A binder to this site has to cover hydrophobic side chains set among charged ones, most of them acidic, without stranding those charges away from water or a partner. The site is a patch of helices and loops on an MmcQ/YjbR family DNA-binding protein from Microbacteriaceae, and the binder is a nanobody. All structures and binding effects described here are computed, and none has been measured.

Target sequence: MAVLDDVRALGAELERSYHAYVRGRLKFRVGQMVYVAFSLDEAVMGFAFPKEERAALVAGNPRKFQMPSESELRFNWVHADLAVLKPSEARELVVDAWRMVVPAKLARAYDLAHPTGPH

Starting nanobody: QVQLQESGGGTVQPGGSLKLSCSAAPEFTLSSYVVGWFRQAPGQEREFVAGIGRSGTLLYYADSVKGRFTISRDNAMNAVYLQMNSVKAEDTAVYYCAATRGPLSSILRGAFSYWGQGTQVTVSS

Predicted complex (target, then binder):
């Protein structure tokens, strides 16, 4: 509940990002590129992540992440279990996934607009 | 000017423990950064040790330290820590912390924007 609502809000905030339903599954896109997708039961979030590094992500955090399905292995993609994933973790992953599908200039503009320093 | 400062280095016996800290100036809020620990022994290339995501719960470890070292962060203290347990002679190195606003995948590539000056850890009997 909280994780899904947080991702919806973030996906609406991120530049060029929009949502769509494809066969009942919620997806977030930039242009033609899907960077986040949910399973029908909304128990799993798929997200863009470099395929060369996803095995390390899964190995370091095996309760939270799983390798994608056989048909997805060729793509920059990994799965997260939404029952275990914290909202702050989901937000970090969603922004990272979005960075993969936008130009570097736009990603840098986002980082500049969202500083976390106190003054 | 962003400055990361490592502390807690020193001499420790094999099998012992040591805790390293990485802190930043007040205007540099580490909570918005992916942070990693790296080390470099004389005559060797710098190598990845451990990394931590902004959330504080997405963790990475080199195989050589997994089970012995623990990375953590305390956003209230504006610090990241490396707890080193069961240390070995091969852990002797200068340890550096590094930070980036880039993605979690920067941890494994070593693609960090800011680096500390390092703190020496020496494991000797």
């Amino acid at each position: 509940m909280a994780v899904l609502d947080d991702v919806r809000a973030l996906g609406a905030e991120l530049e060029r990002s929009y949502h769509a339903y494809v066969r009942g599954r919620l997806k977030f896109r930039v242009g033609q590129m899907v960077y986040v997708a949910f399973s029908l039961d909304e128990a799993v979030m798929g997200f863009a992540f470099p395929k060369e590094e996803r095995a390390a992500l899964v190995a370091g955090n095996p309760r939270k992440f799983q390798m994608p399905s056989e048909s997805e292995l060729r793509f920059n993609w990994v799965h997260a279990d939404l029952a275990v994933l914290k909202p702050s973790e989901a937000r970090e992953l969603v922004v990272d996934a979005w960075r993969m599908v936008v130009p570097a200039k736009l990603a840098r503009a986002y980082d500049l607009a969202h500083p976390t320093g106190p003054h | 000017q962003v400055q990361l400062q490592e502390s807690g280095g020193g001499t420790v016996q094999p099998g012992g423990s040591l805790k390293l800290s990485c802190s930043a100036a007040p205007e540099f809020t580490l909570s918005s950064y992916v942070v990693g620990w790296f080390r470099q022994a004389p005559g060797q290339e710098r190598e990845f040790v451990a990394g931590i995501g902004r959330s504080g719960t997405l963790l990475y470890y080199a195989d050589s330290v997994k089970g012995r070292f623990t990375i953590s962060r305390d956003n209230a203290m504006n610090a990241v820590y490396l707890q080193m347990n069961s240390v070995k002679a091969e852990d002797t190195a200068v340890y550096y912390c590094a930070a980036t606003r880039g993605p979690l995948s920067s941890i494994l590539r070593g693609a960090f924007s800011y680096w500390g000056q390092g703190t020496q850890v020496t494991v000797s009997s």

Numbering runs sequentially along each chain and follows no antibody scheme. The starting design engages the target mainly through CDR2 and CDR3. Each variant is built on the baseline, the best design so far, and compared with it.

## Variant 1: S105→W

S105 in the binder's CDR3 rests against target P50 and E53. With tryptophan in its place, predicted binding is stronger, and the substitution joins the baseline. W105 keeps both contacts and also reaches target F49, D96 and M100. The broad indole probably covers nonpolar surface on F49 and M100 that serine is too short to reach.

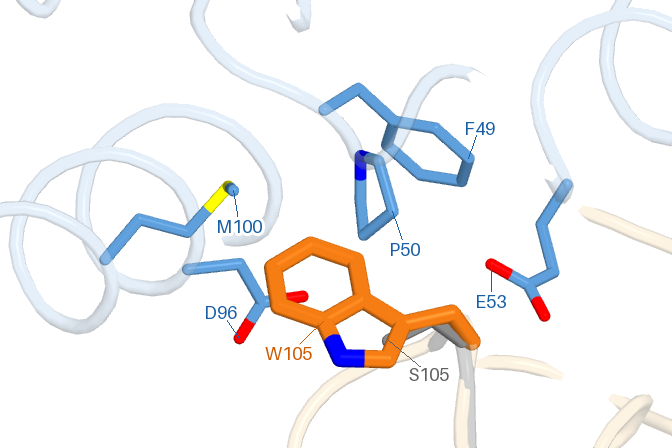
S105→W among target F49, P50, E53, D96 and M100, with the old side chain gray, the new one orange and target residues blue. In every panel, a dashed line is a polar contact in that particular model; the discussion ignores those that don't recur across predictions.

## Variant 2: G53→T

Binder G53, in CDR2, only grazes target E92. The modelled interface deteriorates with threonine, so glycine stays. T53 engages E92 no further, while binder L58 loses target L93 and binder L104 gains target F49. A branched side chain may shift the loop without earning a useful contact of its own.

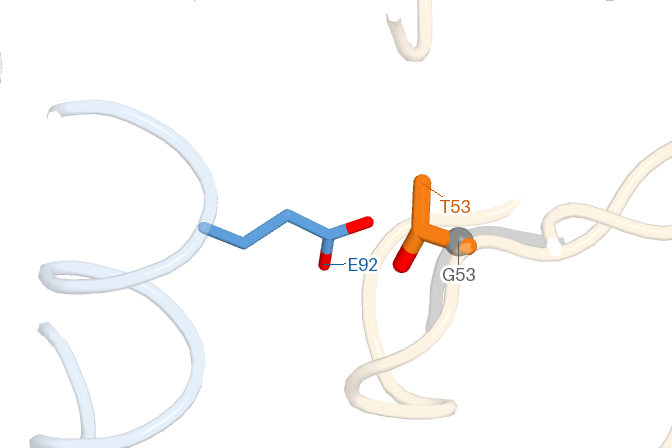
G53→T beside target E92.

## Variant 3: Y60→H

The CDR2 tyrosine Y60 lies against target A56 and L57. Histidine leaves predicted affinity about level and is not adopted. The smaller ring keeps only A56. Binder T57 trades its backbone hydrogen bond to target K64 for packing against target E89, and binder W105 loses target E53. These shifts appear to cost little overall.

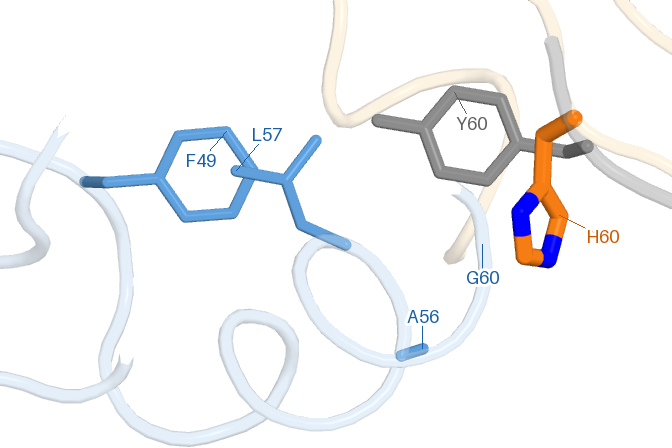
Y60→H with target F49, A56, L57 and G60.

## Variant 4: L59→E

Binder L59, also in CDR2, brushes target G60 and N61. Glutamate brings neither a predicted gain nor a loss, and the baseline keeps leucine. E59 makes a backbone hydrogen bond to target N61. That bond needs no particular side chain, which may explain why such different residues fare alike.

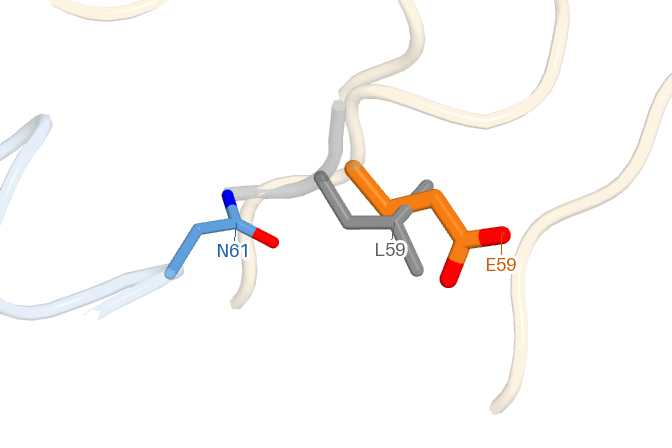
L59→E next to target N61.

## Variant 5: R54→N and W105→E

In CDR2, R54 meets target E92 through packing, a salt bridge and a backbone hydrogen bond, close to the like charge of target R99. Binder W105 covers target F49, P50, E53, D96 and M100. Replacing both produces a large predicted loss, and neither substitution is kept.

The variant cannot be placed reliably on the target, so its contacts are unknown. Glutamate would plausibly be repelled by target E53 and D96, and asparagine cannot form a salt bridge, but the two effects cannot be separated.

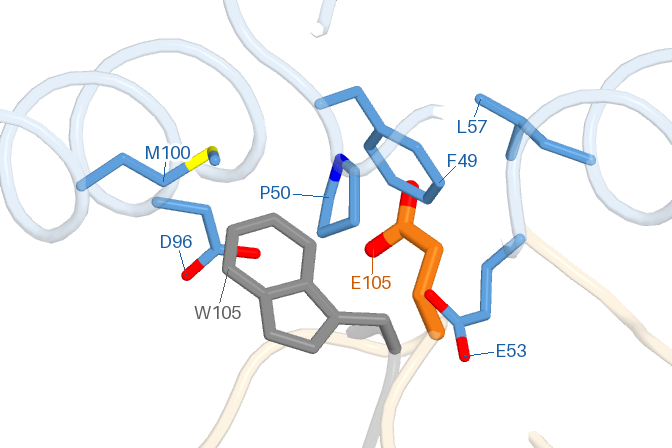
W105→E, laid onto the earlier design's pose, with target F49, P50, E53, L57, D96 and M100.

## Variant 6: W105→L

Here binder W105, which spans from target F49, P50 and E53 across to D96 and M100, is changed alone. Predicted affinity falls sharply, and tryptophan stays. Leucine holds F49, P50 and E53 but misses D96 and M100. Hydrophobic character alone seems insufficient without the reach of the indole.

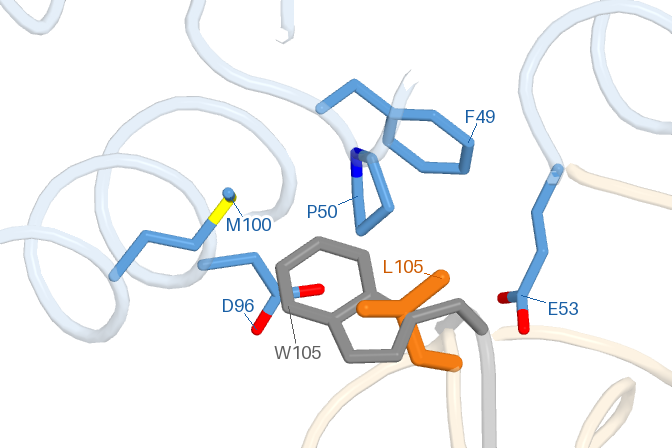
W105→L among target F49, P50, E53, D96 and M100.

## Variant 7: P103→K and W105→I

In CDR3, P103 sits against target D96, beside the patch that binder W105 covers. With lysine and isoleucine in their places, predicted binding is much weaker, and the pair is dropped. K103 contacts target R99 instead of D96, I105 keeps only target F49, P50 and E53, and binder R109 stops packing against target E53. Isoleucine falls short where leucine does, which could explain much of the result, though lysine's share is unknown.

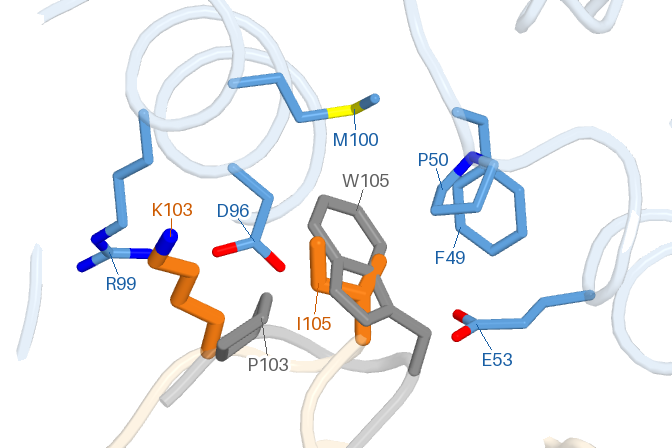
P103→K and W105→I with target F49, P50, E53, D96, R99 and M100.

## Variant 8: P103→Y

Binder P103, in contact with target D96, is now replaced on its own. The result is a predicted loss, so proline remains. Tyrosine retains D96, adds packing against target R99 and hydrogen-bonds to that residue's backbone. The contacts do not explain the outcome; proline's restricted backbone may help hold CDR3 in shape.

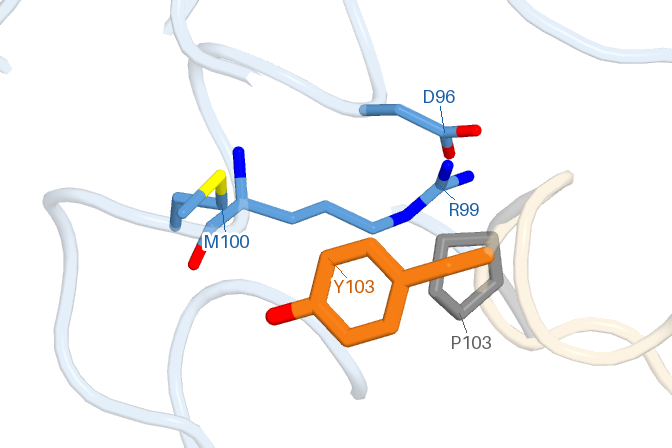
P103→Y with target D96, R99 and M100.

## Variant 9: W105→G

Glycine removes the binder side chain that lies across target F49, P50, E53, D96 and M100. The modelled interface deteriorates severely, and the baseline stands. G105 only skims F49, P50 and E53. The backbones of binder S106, I107 and L108 gain hydrogen bonds to target E53, while L108 loses target A56 and binder R109 loses its packing and salt bridge with E53. The loop appears to rearrange, without making up for the missing ring.

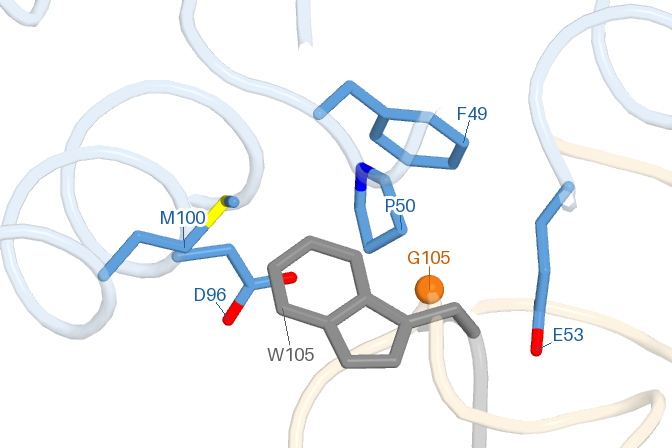
W105→G among target F49, P50, E53, D96 and M100.

## Variant 10: L108→W

L108 in CDR3 touches E53 and A56 on a target helix. Predicted affinity rises greatly with tryptophan, and W108 joins W105 in the baseline. The new ring keeps both contacts and extends to target L57. Binder Y60 also gains a hydrogen bond to the backbone of L57 and packing against target G60. The larger side chain probably fills space along the helix and helps seat CDR2 beside it.

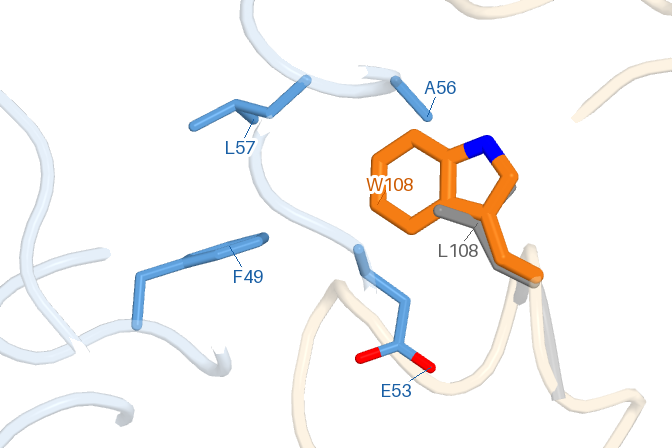
L108→W with target F49, E53, A56 and L57.

## Variant 11: F28→M

Binder F28, in CDR1, makes only glancing contact with target P118. Predicted binding is essentially unchanged by methionine, which is not carried forward. M28 finds no lasting partner on the target, consistent with a peripheral position that contributes little.

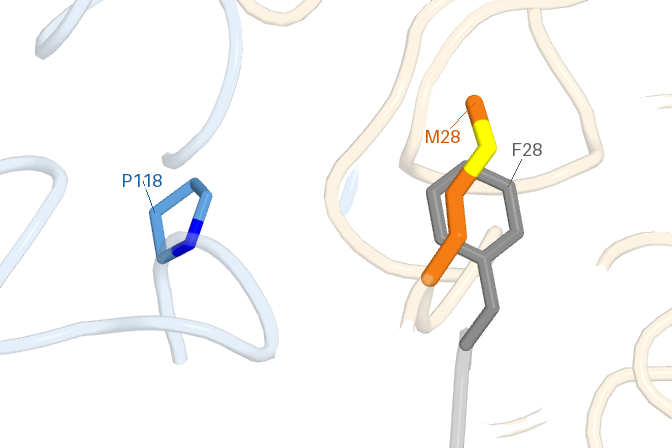
F28→M near target P118.

## Variant 12: G53→R and R101→K

Binder G53 scarcely meets target E92, while R101 in CDR3 hydrogen-bonds to the backbones of target D111 and H114 and leans on target P115. Together the substitutions give a large predicted loss, and both are discarded.

R53 packs against target E92 and forms salt bridges with it and D96. K101 keeps the P115 contact and bonds to that residue's backbone in place of D111 and H114. Binder L58 and L59 gain contacts, but binder R54 and Y60 lose hydrogen bonds to target E92 and L57, respectively, and binder S55 leaves target E89. Crowding in CDR2, the loss of arginine's hydrogen bonds, or both may outweigh the new salt bridges.

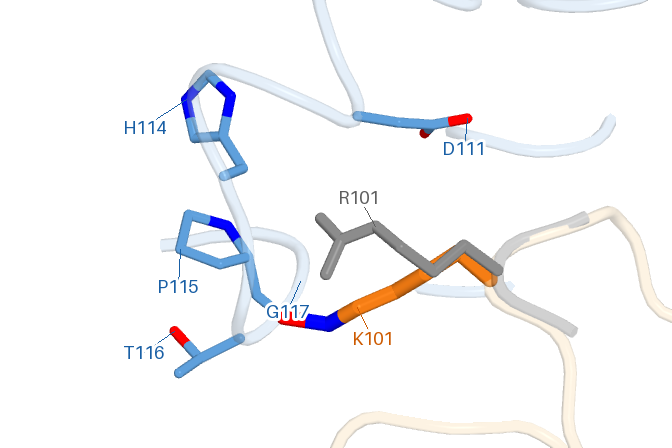
R101→K with target D111, H114, P115, T116 and G117.

## Variant 13: R54→K and F112→L

Binder R54 forms a salt bridge with target E92 near target R99, whereas F112 in CDR3 has no stable contact with the target. The modelled interface improves, and both substitutions enter the baseline.

K54 keeps the packing and backbone hydrogen bond with E92, loses the salt bridge and remains near R99. L112 also stays off the target. Binder S55 gains a hydrogen bond to target E92, and binder P103 gains contact with target R99. The loops may settle more favorably, but neither substitution can be credited alone.

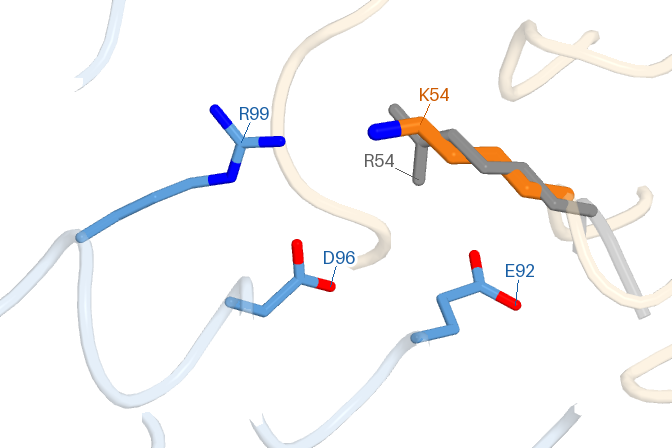
R54→K with target E92, D96 and R99.

## Variant 14: G102→L

G102 in CDR3 lies just within reach of target D96 and R99. Predicted affinity holds roughly steady with leucine, and glycine is retained. L102 makes no persistent target contact. Binder R101 gains a salt bridge with target D111 and loses its backbone hydrogen bond to target R99, changes that may offset each other.

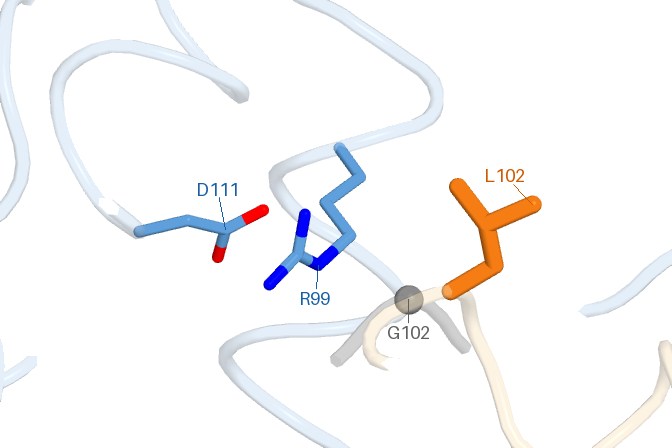
G102→L with target R99 and D111.

## Variant 15: P103→W

In this baseline, binder P103 rests on both target D96 and R99. Predicted binding is weaker with tryptophan, which is set aside. W103 keeps both partners and hydrogen-bonds to the backbone of D96, while binder R101 loses its backbone bond to R99. As with tyrosine, an added hydrogen bond may not repay the loss of proline's hold on loop shape.

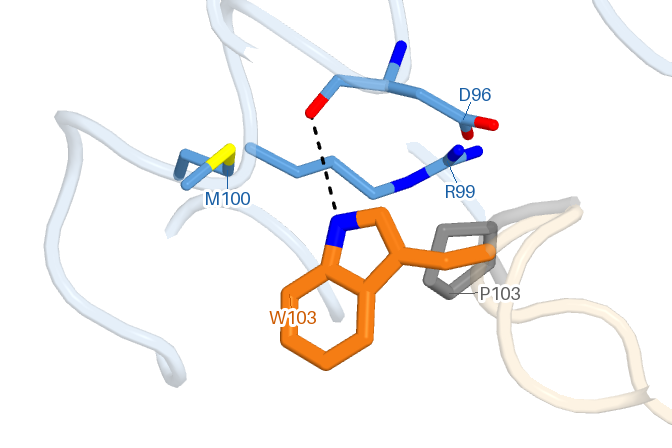
P103→W with target D96, R99 and M100.

## Variant 16: L104→A

L104 in CDR3 bonds to target D96 through its backbone. Predicted affinity falls with alanine, so leucine stays. The backbone bond survives, but binder Y60 loses its hydrogen bonds to target L57 and N61 and its packing against target G60. New contacts form from binder K66 to the backbone of target A59, and from binder W108 to target F49. Leucine may act indirectly, supporting the arrangement that positions Y60.

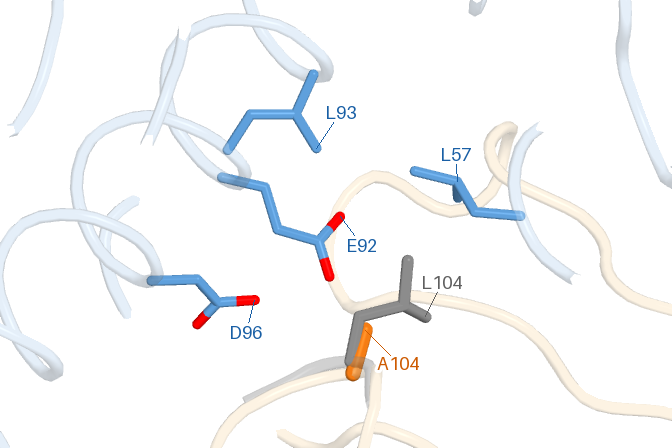
L104→A with target L57, E92, L93 and D96.

## Variant 17: W105→G

Binder W105 still covers target F49, P50, E53, D96 and M100, and glycine now replaces it with binder W108 present. The modelled interface deteriorates, and W105 is kept. G105 has only faint contact with F49 and E53. The predicted loss is smaller than in variant 9, perhaps because W108 helps anchor the loop, although the baselines also differ at positions 54 and 112.

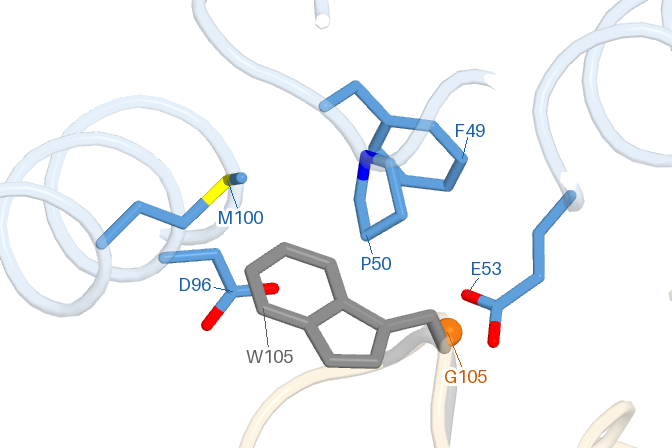
W105→G with target F49, P50, E53, D96 and M100.

## The best design and what the target wants

The best design overall is variant 13, which carries R54→K, S105→W, L108→W and F112→L. Its predicted binding is much stronger than that of the starting nanobody, and its interface is modelled with confidence.

Final nanobody: QVQLQESGGGTVQPGGSLKLSCSAAPEFTLSSYVVGWFRQAPGQEREFVAGIGKSGTLLYYADSVKGRFTISRDNAMNAVYLQMNSVKAEDTAVYYCAATRGPLWSIWRGALSYWGQGTQVTVSS

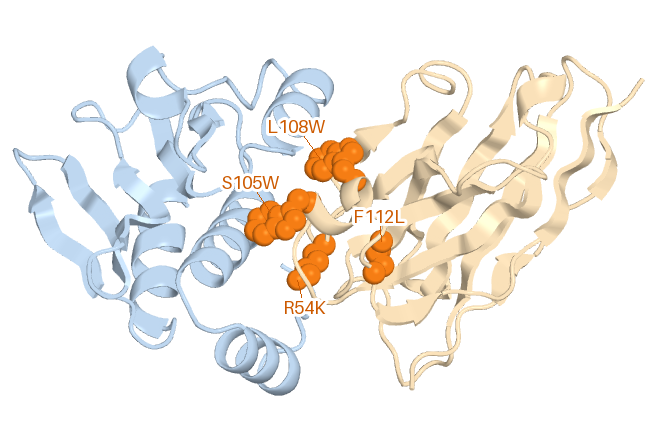
The whole final complex, with the target pale blue, the binder pale orange and the side chains that differ from the start as orange spheres.

Above all, the predictions favor large aromatic side chains at two CDR3 positions. Tryptophan at 105 spans from target F49 and P50 to D96 and M100, and tryptophan at 108 lies along target E53, A56 and L57. The loop around them fares best with proline at 103 and leucine at 104. Binder R109 supplies a salt bridge to target E53, and binder R101 hydrogen-bonds to target R99 and D111, though neither arginine is tested alone.

In CDR2, the favored model keeps glycine at 53, hydrogen bonds from K54, S55 and T57 to the acidic target pair E89 and E92, and hydrophobic L58 against target F65 and L93. Binder Y60 meets target L57, G60 and N61; histidine is tolerated there, but is tried only before W108 is added. The substitutions tried at binder positions 28, 59 and 102 make little predicted difference.

The predictions argue against shrinking binder position 105 or 104, putting an aromatic ring at 103, or adding bulk at 53. Extra salt bridges and hydrogen bonds are an unreliable guide on this charged surface, since several variants gain them while predicted affinity falls.